# Nanobody replacements against the trigger factor PPIase domain

The target is the FKBP-type PPIase domain of trigger factor from Acetivibrio thermocellus.

Target sequence: GDIVDIDFEGFIDGEPFEGGKASGYVLEVGSGTFIDGFEDQLIGGRPGDDIEVNVTFPEDYGKKELAGKPALFKVIVNDVKVKELP

Starting nanobody, numbered sequentially along the chain: QVQLVESGGGLVQPGGRLRLSCAASGFTFRLNNMQWYRQSPGTERELVAAITSEHGRTDYGDSVKGRFTISRDNAKTTVYLEMNSLKPEDTATYYCSAEGRFNQYWGRGTQVTVSS

Folding the sequences together gives this model.
């Protein structure tokens, strides 16, 4: 998938949570490193866009304080690069 | 579709050895940390071993340190757990897990039973 450079901040019940914020994070769409459905909500985003991403942490997520909880991520798309293969 | 399929479990006598494998598909294996957890009835699932996506750094639970070894093969998208000097206390369901920035996938587990 495409590679996006994003800033994000995540919220649970309106509160930021530890480890939920980053700037300049490089994400490969389709990698499975973010909550299922997160990466799909970035499709069609252009540099400069603000996107609100709504996802739910897996019920069996290892960090119990986050497991199964709905989260809102406020995302800024900084750059989009198409992954090119030889 | 993400799949983590564990194998290699079974019944073994104390002092024995087993090698668990976890075949992974449906996600970018090399970008995710890989882990083995275990759980006995009535207990919480506990971390046994972890190996990072970058540089392959390993970590182990205190009770298995020196006896168990985690490794990964990115070309085969497989993570392994070599278990030596097995004890009855190691009896559990062993789960493979893949962990990213904000995601975690789990296998269905494989049973390891250490009994005379």
């Amino acid at each position: 998938g495409d590679i996006v450079d994003i800033d994000f901040e995540g919220f649970i019940d309106g509160e930021p949570f530890e480890g939920g914020k980053a700037s300049g994070y490089v994400l490969e769409v389709g990698s499975g490193t973010f909550i299922d459905g997160f990466e799909d909500q970035l499709i069609g985003g252009r540099p400069g866009d603000d996107i609100e991403v709504n996802v739910t942490f897996p019920e069996d997520y290892g960090k119990k304080e986050l497991a199964g909880k709905p989260a809102l991520f406020k995302v800024i798309v900084n750059d989009v690069k198409v992954k090119e293969l030889p | 579709q993400v799949q983590l399929v564990e194998s290699g479990g079974g019944l073994v006598q104390p002092g024995g050895r087993l090698r668990l494998s976890c075949a992974a598909s449906g996600f970018t294996f090399r970008l995710n940390n890989m882990q083995w957890y275990r759980q006995s009835p009535g207990t919480e699932r506990e971390l046994v071993a972890a190996i990072t996506s970058e540089h392959g750094r390993t970590d182990y639970g205190d009770s298995v340190k020196g006896r168990f070894t985690i490794s990964r093969d990115n070309a085969k998208t497989t993570v392994y757990l070599e278990m030596n000097s097995l004890k009855p206390e190691d009896t559990a369901t062993y789960y493979c897990s893949a962990e990213g920035r904000f995601n975690q996938y789990w296998g269905r587990g494989t049973q390891v039973t250490v009994s005379s």

All structures and effects here are computed predictions, and none has been confirmed by experiment.

## L31I, G100S and N103S

The verdict on L31I, G100S and N103S is greatly reduced predicted binding, so the starting design remains the parent sequence. The binder's L31 and G100 only graze the target. Its N103, in CDR3, hydrogen-bonds to target G32, T33, F34 and D36 and packs against F34 and I35. Serine may be too short to maintain that network, though the replacements are not tested separately.

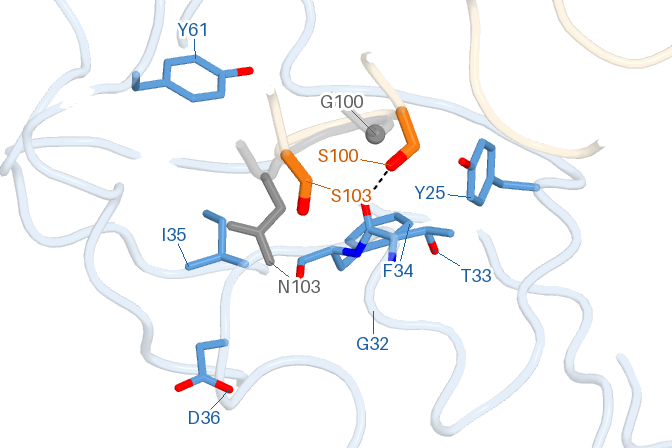
N103S and G100S near target G32, T33, F34 and D36, with old side chains gray, new ones orange and target residues blue. Each close-up shows one of several predicted models, with close polar atoms joined by dashes; a bond that most other predictions lack is treated as absent in the text.

## N32H, N103Y and Y105T

Swap in N32H, N103Y and Y105T and the nanobody is predicted to be a much weaker binder. In the parent sequence, N32 hydrogen-bonds to the backbone of target S31, while N103 and Y105 both bond to target D36. The candidate has no reliable modelled pose. Tyrosine may crowd position 103, and threonine may fall short of D36.

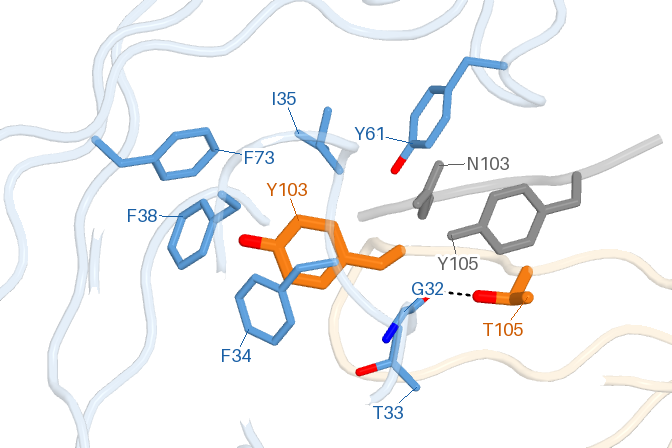
N103Y and Y105T with target G32, T33, F34 and I35.

## R101I

R101I alone comes out as a large predicted loss. The binder's R101, in CDR3, lies against target Y25 and F34 and hydrogen-bonds to the backbone of target G19. Its own backbone pairs with target T33. Isoleucine offers a hydrophobic surface but has neither arginine's reach nor a side-chain donor, which probably explains the drop.

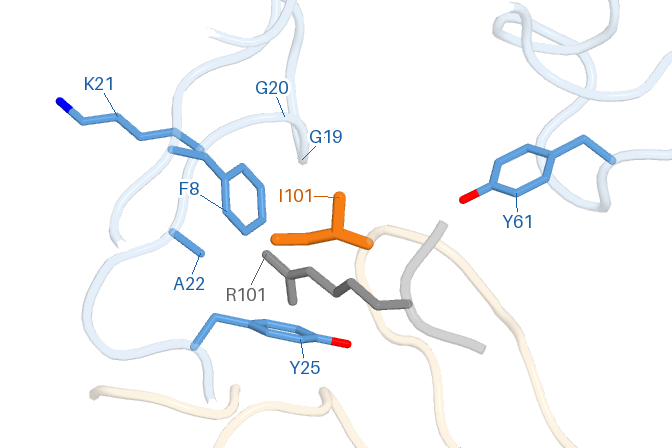
R101I with target F8, G19 and Y25.

## R101L, F102M and N103F

The predicted effect of R101L, F102M and N103F on binding is strongly unfavorable. The binder's F102 sits in a hydrophobic pocket formed by target F8, F34, I35, F57 and F73, next to G19 and G20. Flexible methionine may fill it less well than a ring, while the other replacements remove the polar groups on either side.

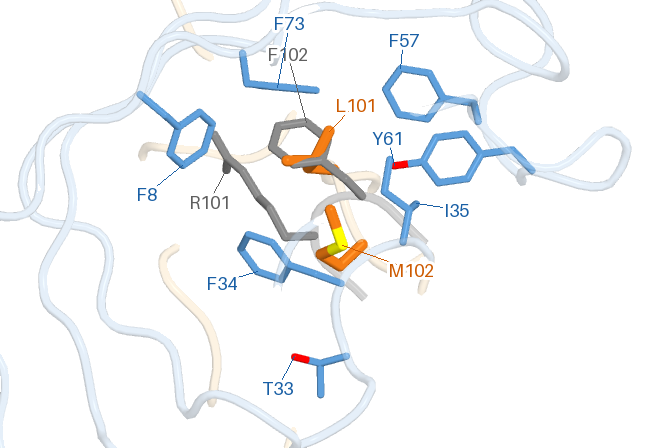
F102M and R101L with target F8, F34, I35, F57 and F73.

## F27L, F102Q and Y105I

After F27L, F102Q and Y105I, the modelled interface is far less stable. The binder's F27, in CDR1, only brushes target S31. More plausible causes are the polar amide that glutamine brings to the aromatic pocket and the loss of Y105's hydrogen bond to target D36, although this candidate cannot distinguish them.

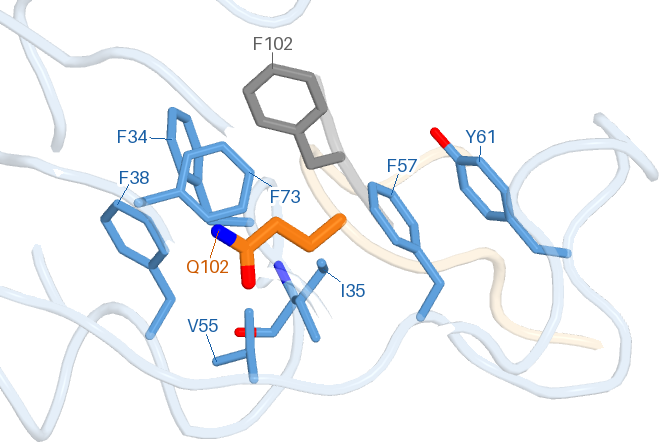
F102Q, overlaid on the parent's pose, with target F34, I35, F57 and F73.

## G100L, R101Y and F102M

For G100L, R101Y and F102M, the computed verdict is sharply reduced binding. The binder gives up both the arginine that reaches target G19 and the ring that fills the pocket. Its G100 has little contact with target T33, but glycine may permit a CDR3 bend that leucine resists.

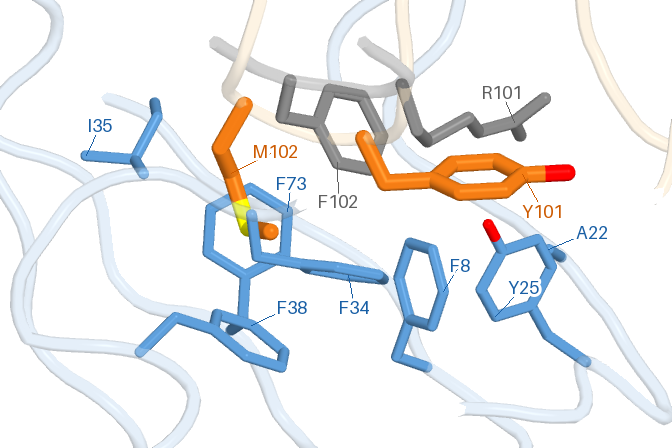
F102M and R101Y with target F8, Y25, F34 and I35.

## R101E

With R101E, the nanobody is expected to bind much more weakly. Glutamate keeps some of the length of the binder's arginine but reverses its charge. A carboxylate cannot donate a hydrogen bond to the backbone of target G19, and it is probably a poor neighbor for the rings of target Y25 and F34.

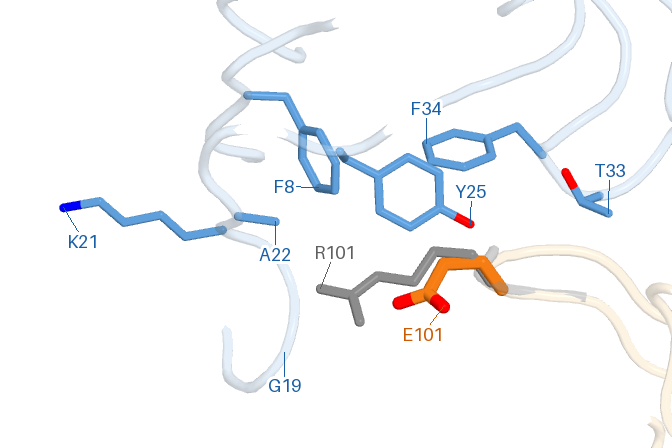
R101E with target G19, Y25, T33 and F34.

## R101V, N103L and Q104I

R101V, N103L and Q104I together give a heavy predicted loss. The binder's Q104, in CDR3, rests on target Y61 and hydrogen-bonds to the backbone of target G62. Like R101 and N103, it becomes purely aliphatic here. The added hydrophobicity apparently cannot make up for the missing side-chain hydrogen bonds.

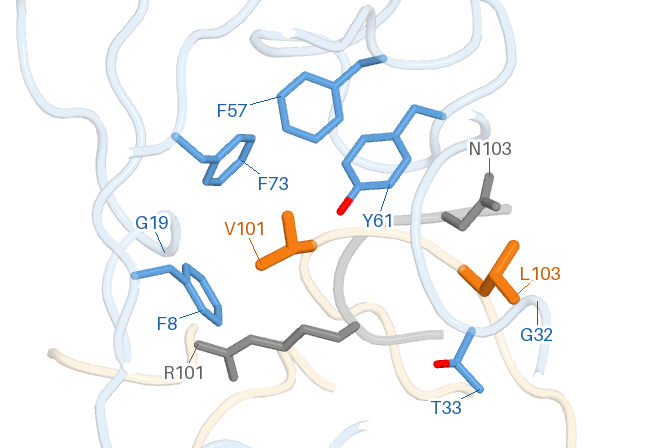
R101V and N103L with target F8, G19, G32 and T33.

## T28N, R101Y and N103I

The modelled effect of T28N, R101Y and N103I is very unfavorable. The binder's T28, in CDR1, packs against target S31 and pairs with it through the backbone, a bond asparagine could in principle keep. The likelier damage is in CDR3, where the arginine goes and isoleucine cannot reproduce N103's bond to target D36.

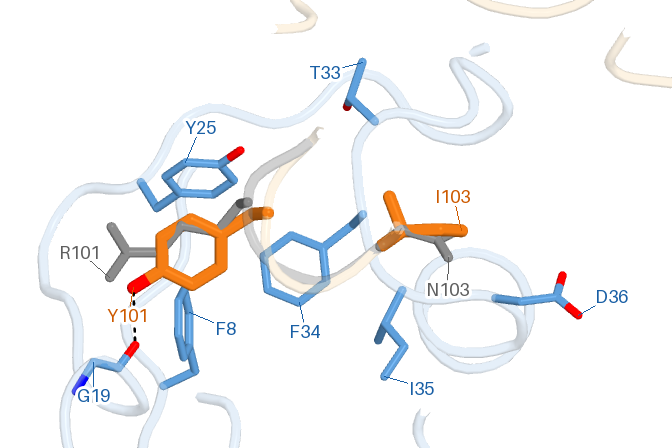
R101Y and N103I with target G19, Y25, F34 and D36.

## F102V

The interface after F102V is predicted to be much less stable. This replacement isolates the binder's pocket residue. Valine is hydrophobic and could still pair through its backbone with target T33 and I35, but it is probably too small to reach target F8, F57 and F73. Hydrophobic character alone seems insufficient here.

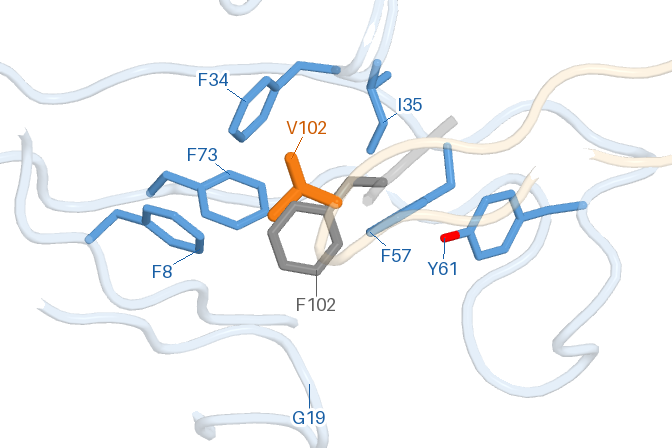
F102V with target F8, F34, I35, F57 and F73.

## R101Y

The predicted verdict on R101Y by itself is severely reduced binding. A ring might seem suited to target Y25 and F34, but rigid tyrosine presumably cannot follow arginine's path to the backbone of target G19. This replacement could be enough to account for the earlier candidates that contain it.

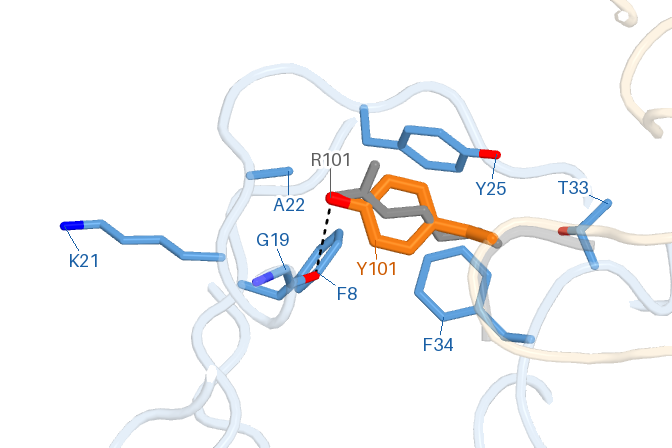
R101Y with target G19, Y25, T33 and F34.

## R101D

Put in R101D and the modelled binder ends up far weaker. Aspartate is short and has no donor for target G19. Since isoleucine and tyrosine also fare badly at binder position 101, negative charge cannot be the whole explanation. The common factor appears to be the loss of arginine's long, flexible, hydrogen-bonding side chain.

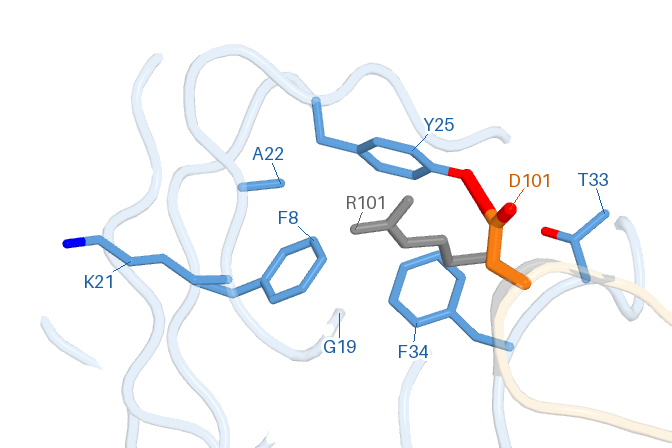
R101D with target F8, G19, Y25 and F34.

## T28R, F102S and N103D

T28R, F102S and N103D register as a major computed loss. Serine would leave the target's pocket largely empty, and aspartate puts a negative charge where the binder's N103 bonds to target D36. Either could be costly, so little can be concluded about an arginine beside target S31.

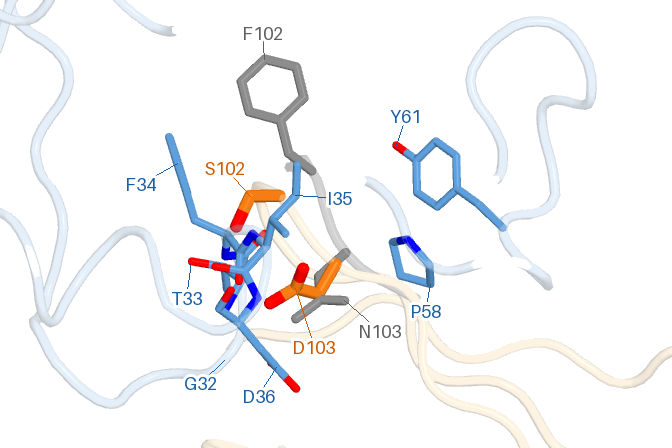
F102S and N103D, overlaid on the parent's pose, with target T33, F34, I35 and D36.

## G100H, R101F and Q104K

G100H, R101F and Q104K have a strongly unfavorable predicted effect, and the starting design is still the parent sequence. Phenylalanine, like the other substitutes for the binder's R101, lacks the group that bonds to target G19. That may mask whatever histidine does near target T33 or lysine does near target Y61.

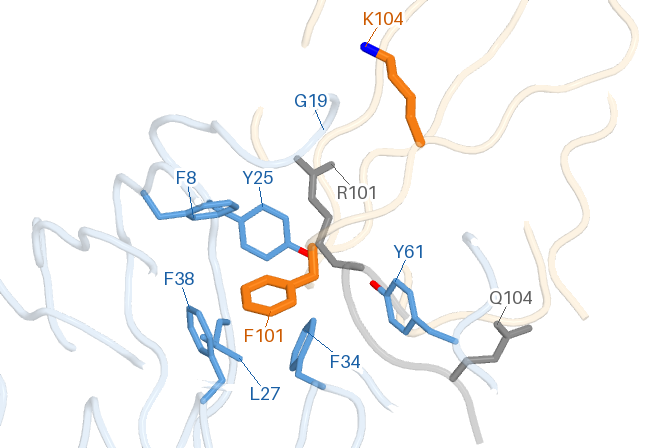
R101F and Q104K with target G19, Y25, F34 and Y61.

## Q104W

The modelled interface after Q104W is clearly more stable, and this candidate becomes the parent sequence. Tryptophan gives up glutamine's hydrogen bond to target G62 but extends the packing from target Y61 to G62 and K63. A broad ring seems to suit this loop better than a small amide.

Other contacts shift too. The binder's L31 now packs against target T33, and its Y105 bonds to the backbone of target G32. Its N32 loses the bond to target S31, and its N103 loses the bond to target G32 and the packing against I35.

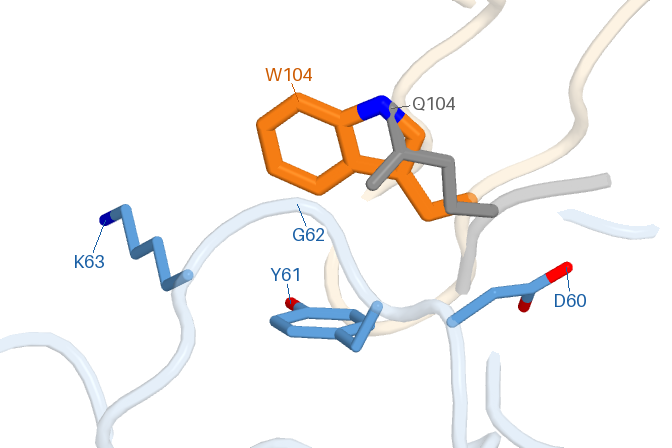
Q104W with target D60, Y61, G62 and K63.

## L31Q, N32S and E99S

The verdict on L31Q, N32S and E99S is much lower predicted binding than for the Q104W parent, which is kept. Glutamine makes the binder's L31 contact with target T33 more polar, and serine removes E99's negative charge near target K63. However, N32 and E99 make only marginal contact, so the contacts do not fully explain so large a drop.

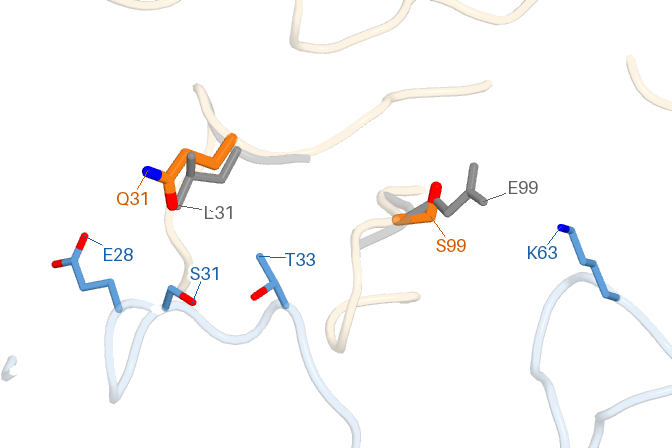
L31Q and E99S, overlaid on the parent's pose, with target E28, S31, T33 and K63.

## G100P, R101Y and F102R

Add G100P, R101Y and F102R and the expected result is a far weaker binder. In the current parent sequence, R101 also touches target F8, and F102 reaches target F17. The candidate repeats the costly tyrosine at 101, directs a charge at the hydrophobic pocket and restricts the CDR3 backbone with proline. Any of these may contribute.

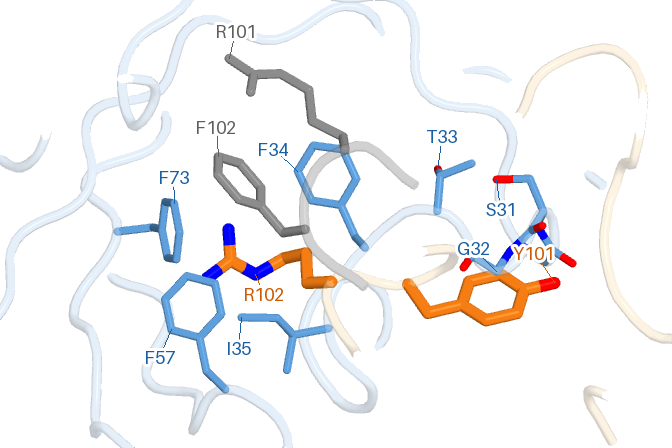
F102R and R101Y, overlaid on the parent's pose, with target T33, F34, I35, F57 and F73.

## N32F, N33S and T52S

N32F, N33S and T52S come out as a large predicted gain and are carried forward with Q104W. The binder's N32, in CDR1, only grazes target T33 in the parent, whereas phenylalanine packs against target G32 and T33. Glycine leaves its backbone exposed, offering a ring a flat surface.

Binder positions 33 and 52 (CDR2) have no lasting target contact before or after. F32 is therefore the most visible explanation, but it is not isolated, and the serines may help by adjusting the loops. Elsewhere, the binder's L31 gains packing against target E28, its E99 forms a salt bridge with target K63, and its N103 recovers the backbone contact with target G32.

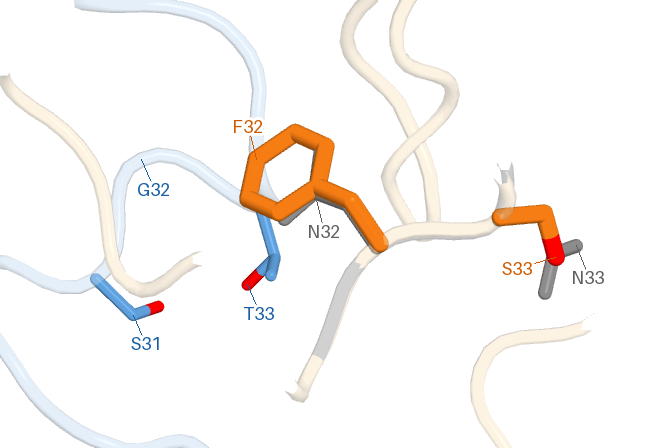
N32F and N33S with target S31, G32 and T33.

## The resulting design

The best design overall combines N32F, N33S, T52S and Q104W. Its interface is modelled with confidence, and its predicted binding is far better than that of the start.

Final sequence: QVQLVESGGGLVQPGGRLRLSCAASGFTFRLFSMQWYRQSPGTERELVAAISSEHGRTDYGDSVKGRFTISRDNAKTTVYLEMNSLKPEDTATYYCSAEGRFNWYWGRGTQVTVSS

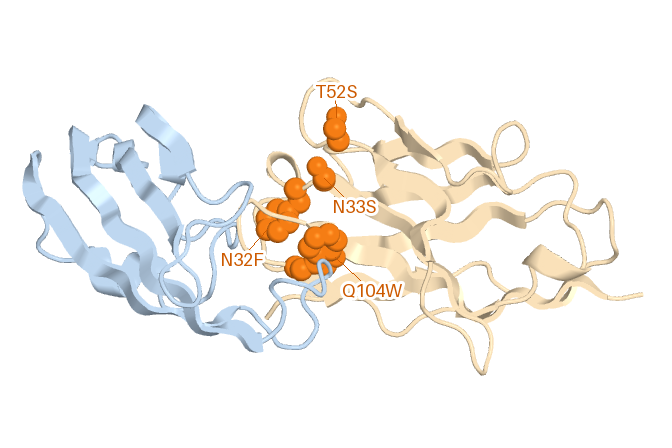
The whole final complex, with the target pale blue, the binder pale orange and side chains that differ from the start as orange spheres.

## What this target wants from a binder

The predictions favor a CDR3 that pairs its backbone with target T33 and I35 and keeps R101, F102 and N103. Position 101 needs a long donor that lies along target Y25 and F34 and reaches G19. Position 102 needs a large hydrophobic ring for the pocket. Asparagine appears to suit 103 by bonding to the backbone of target G32 and F34, though it is only ever replaced alongside other residues.

Around that core, the predictions favor broad aromatic side chains: W104 against target Y61, G62 and K63, and probably F32 against target G32 and T33. Support comes from the binder's T28 on target S31, L31 on E28 and T33, Y105 on G32 and W106 on D60. Salt bridges join binder R30 to target E28 and binder E99 to target K63.

The predictions argue against aliphatic, aromatic or acidic substitutes at 101 and against a smaller side chain at 102. Polar or charged residues at 102, and any change at 100 or 103, also look risky, although that evidence comes only from combined replacements.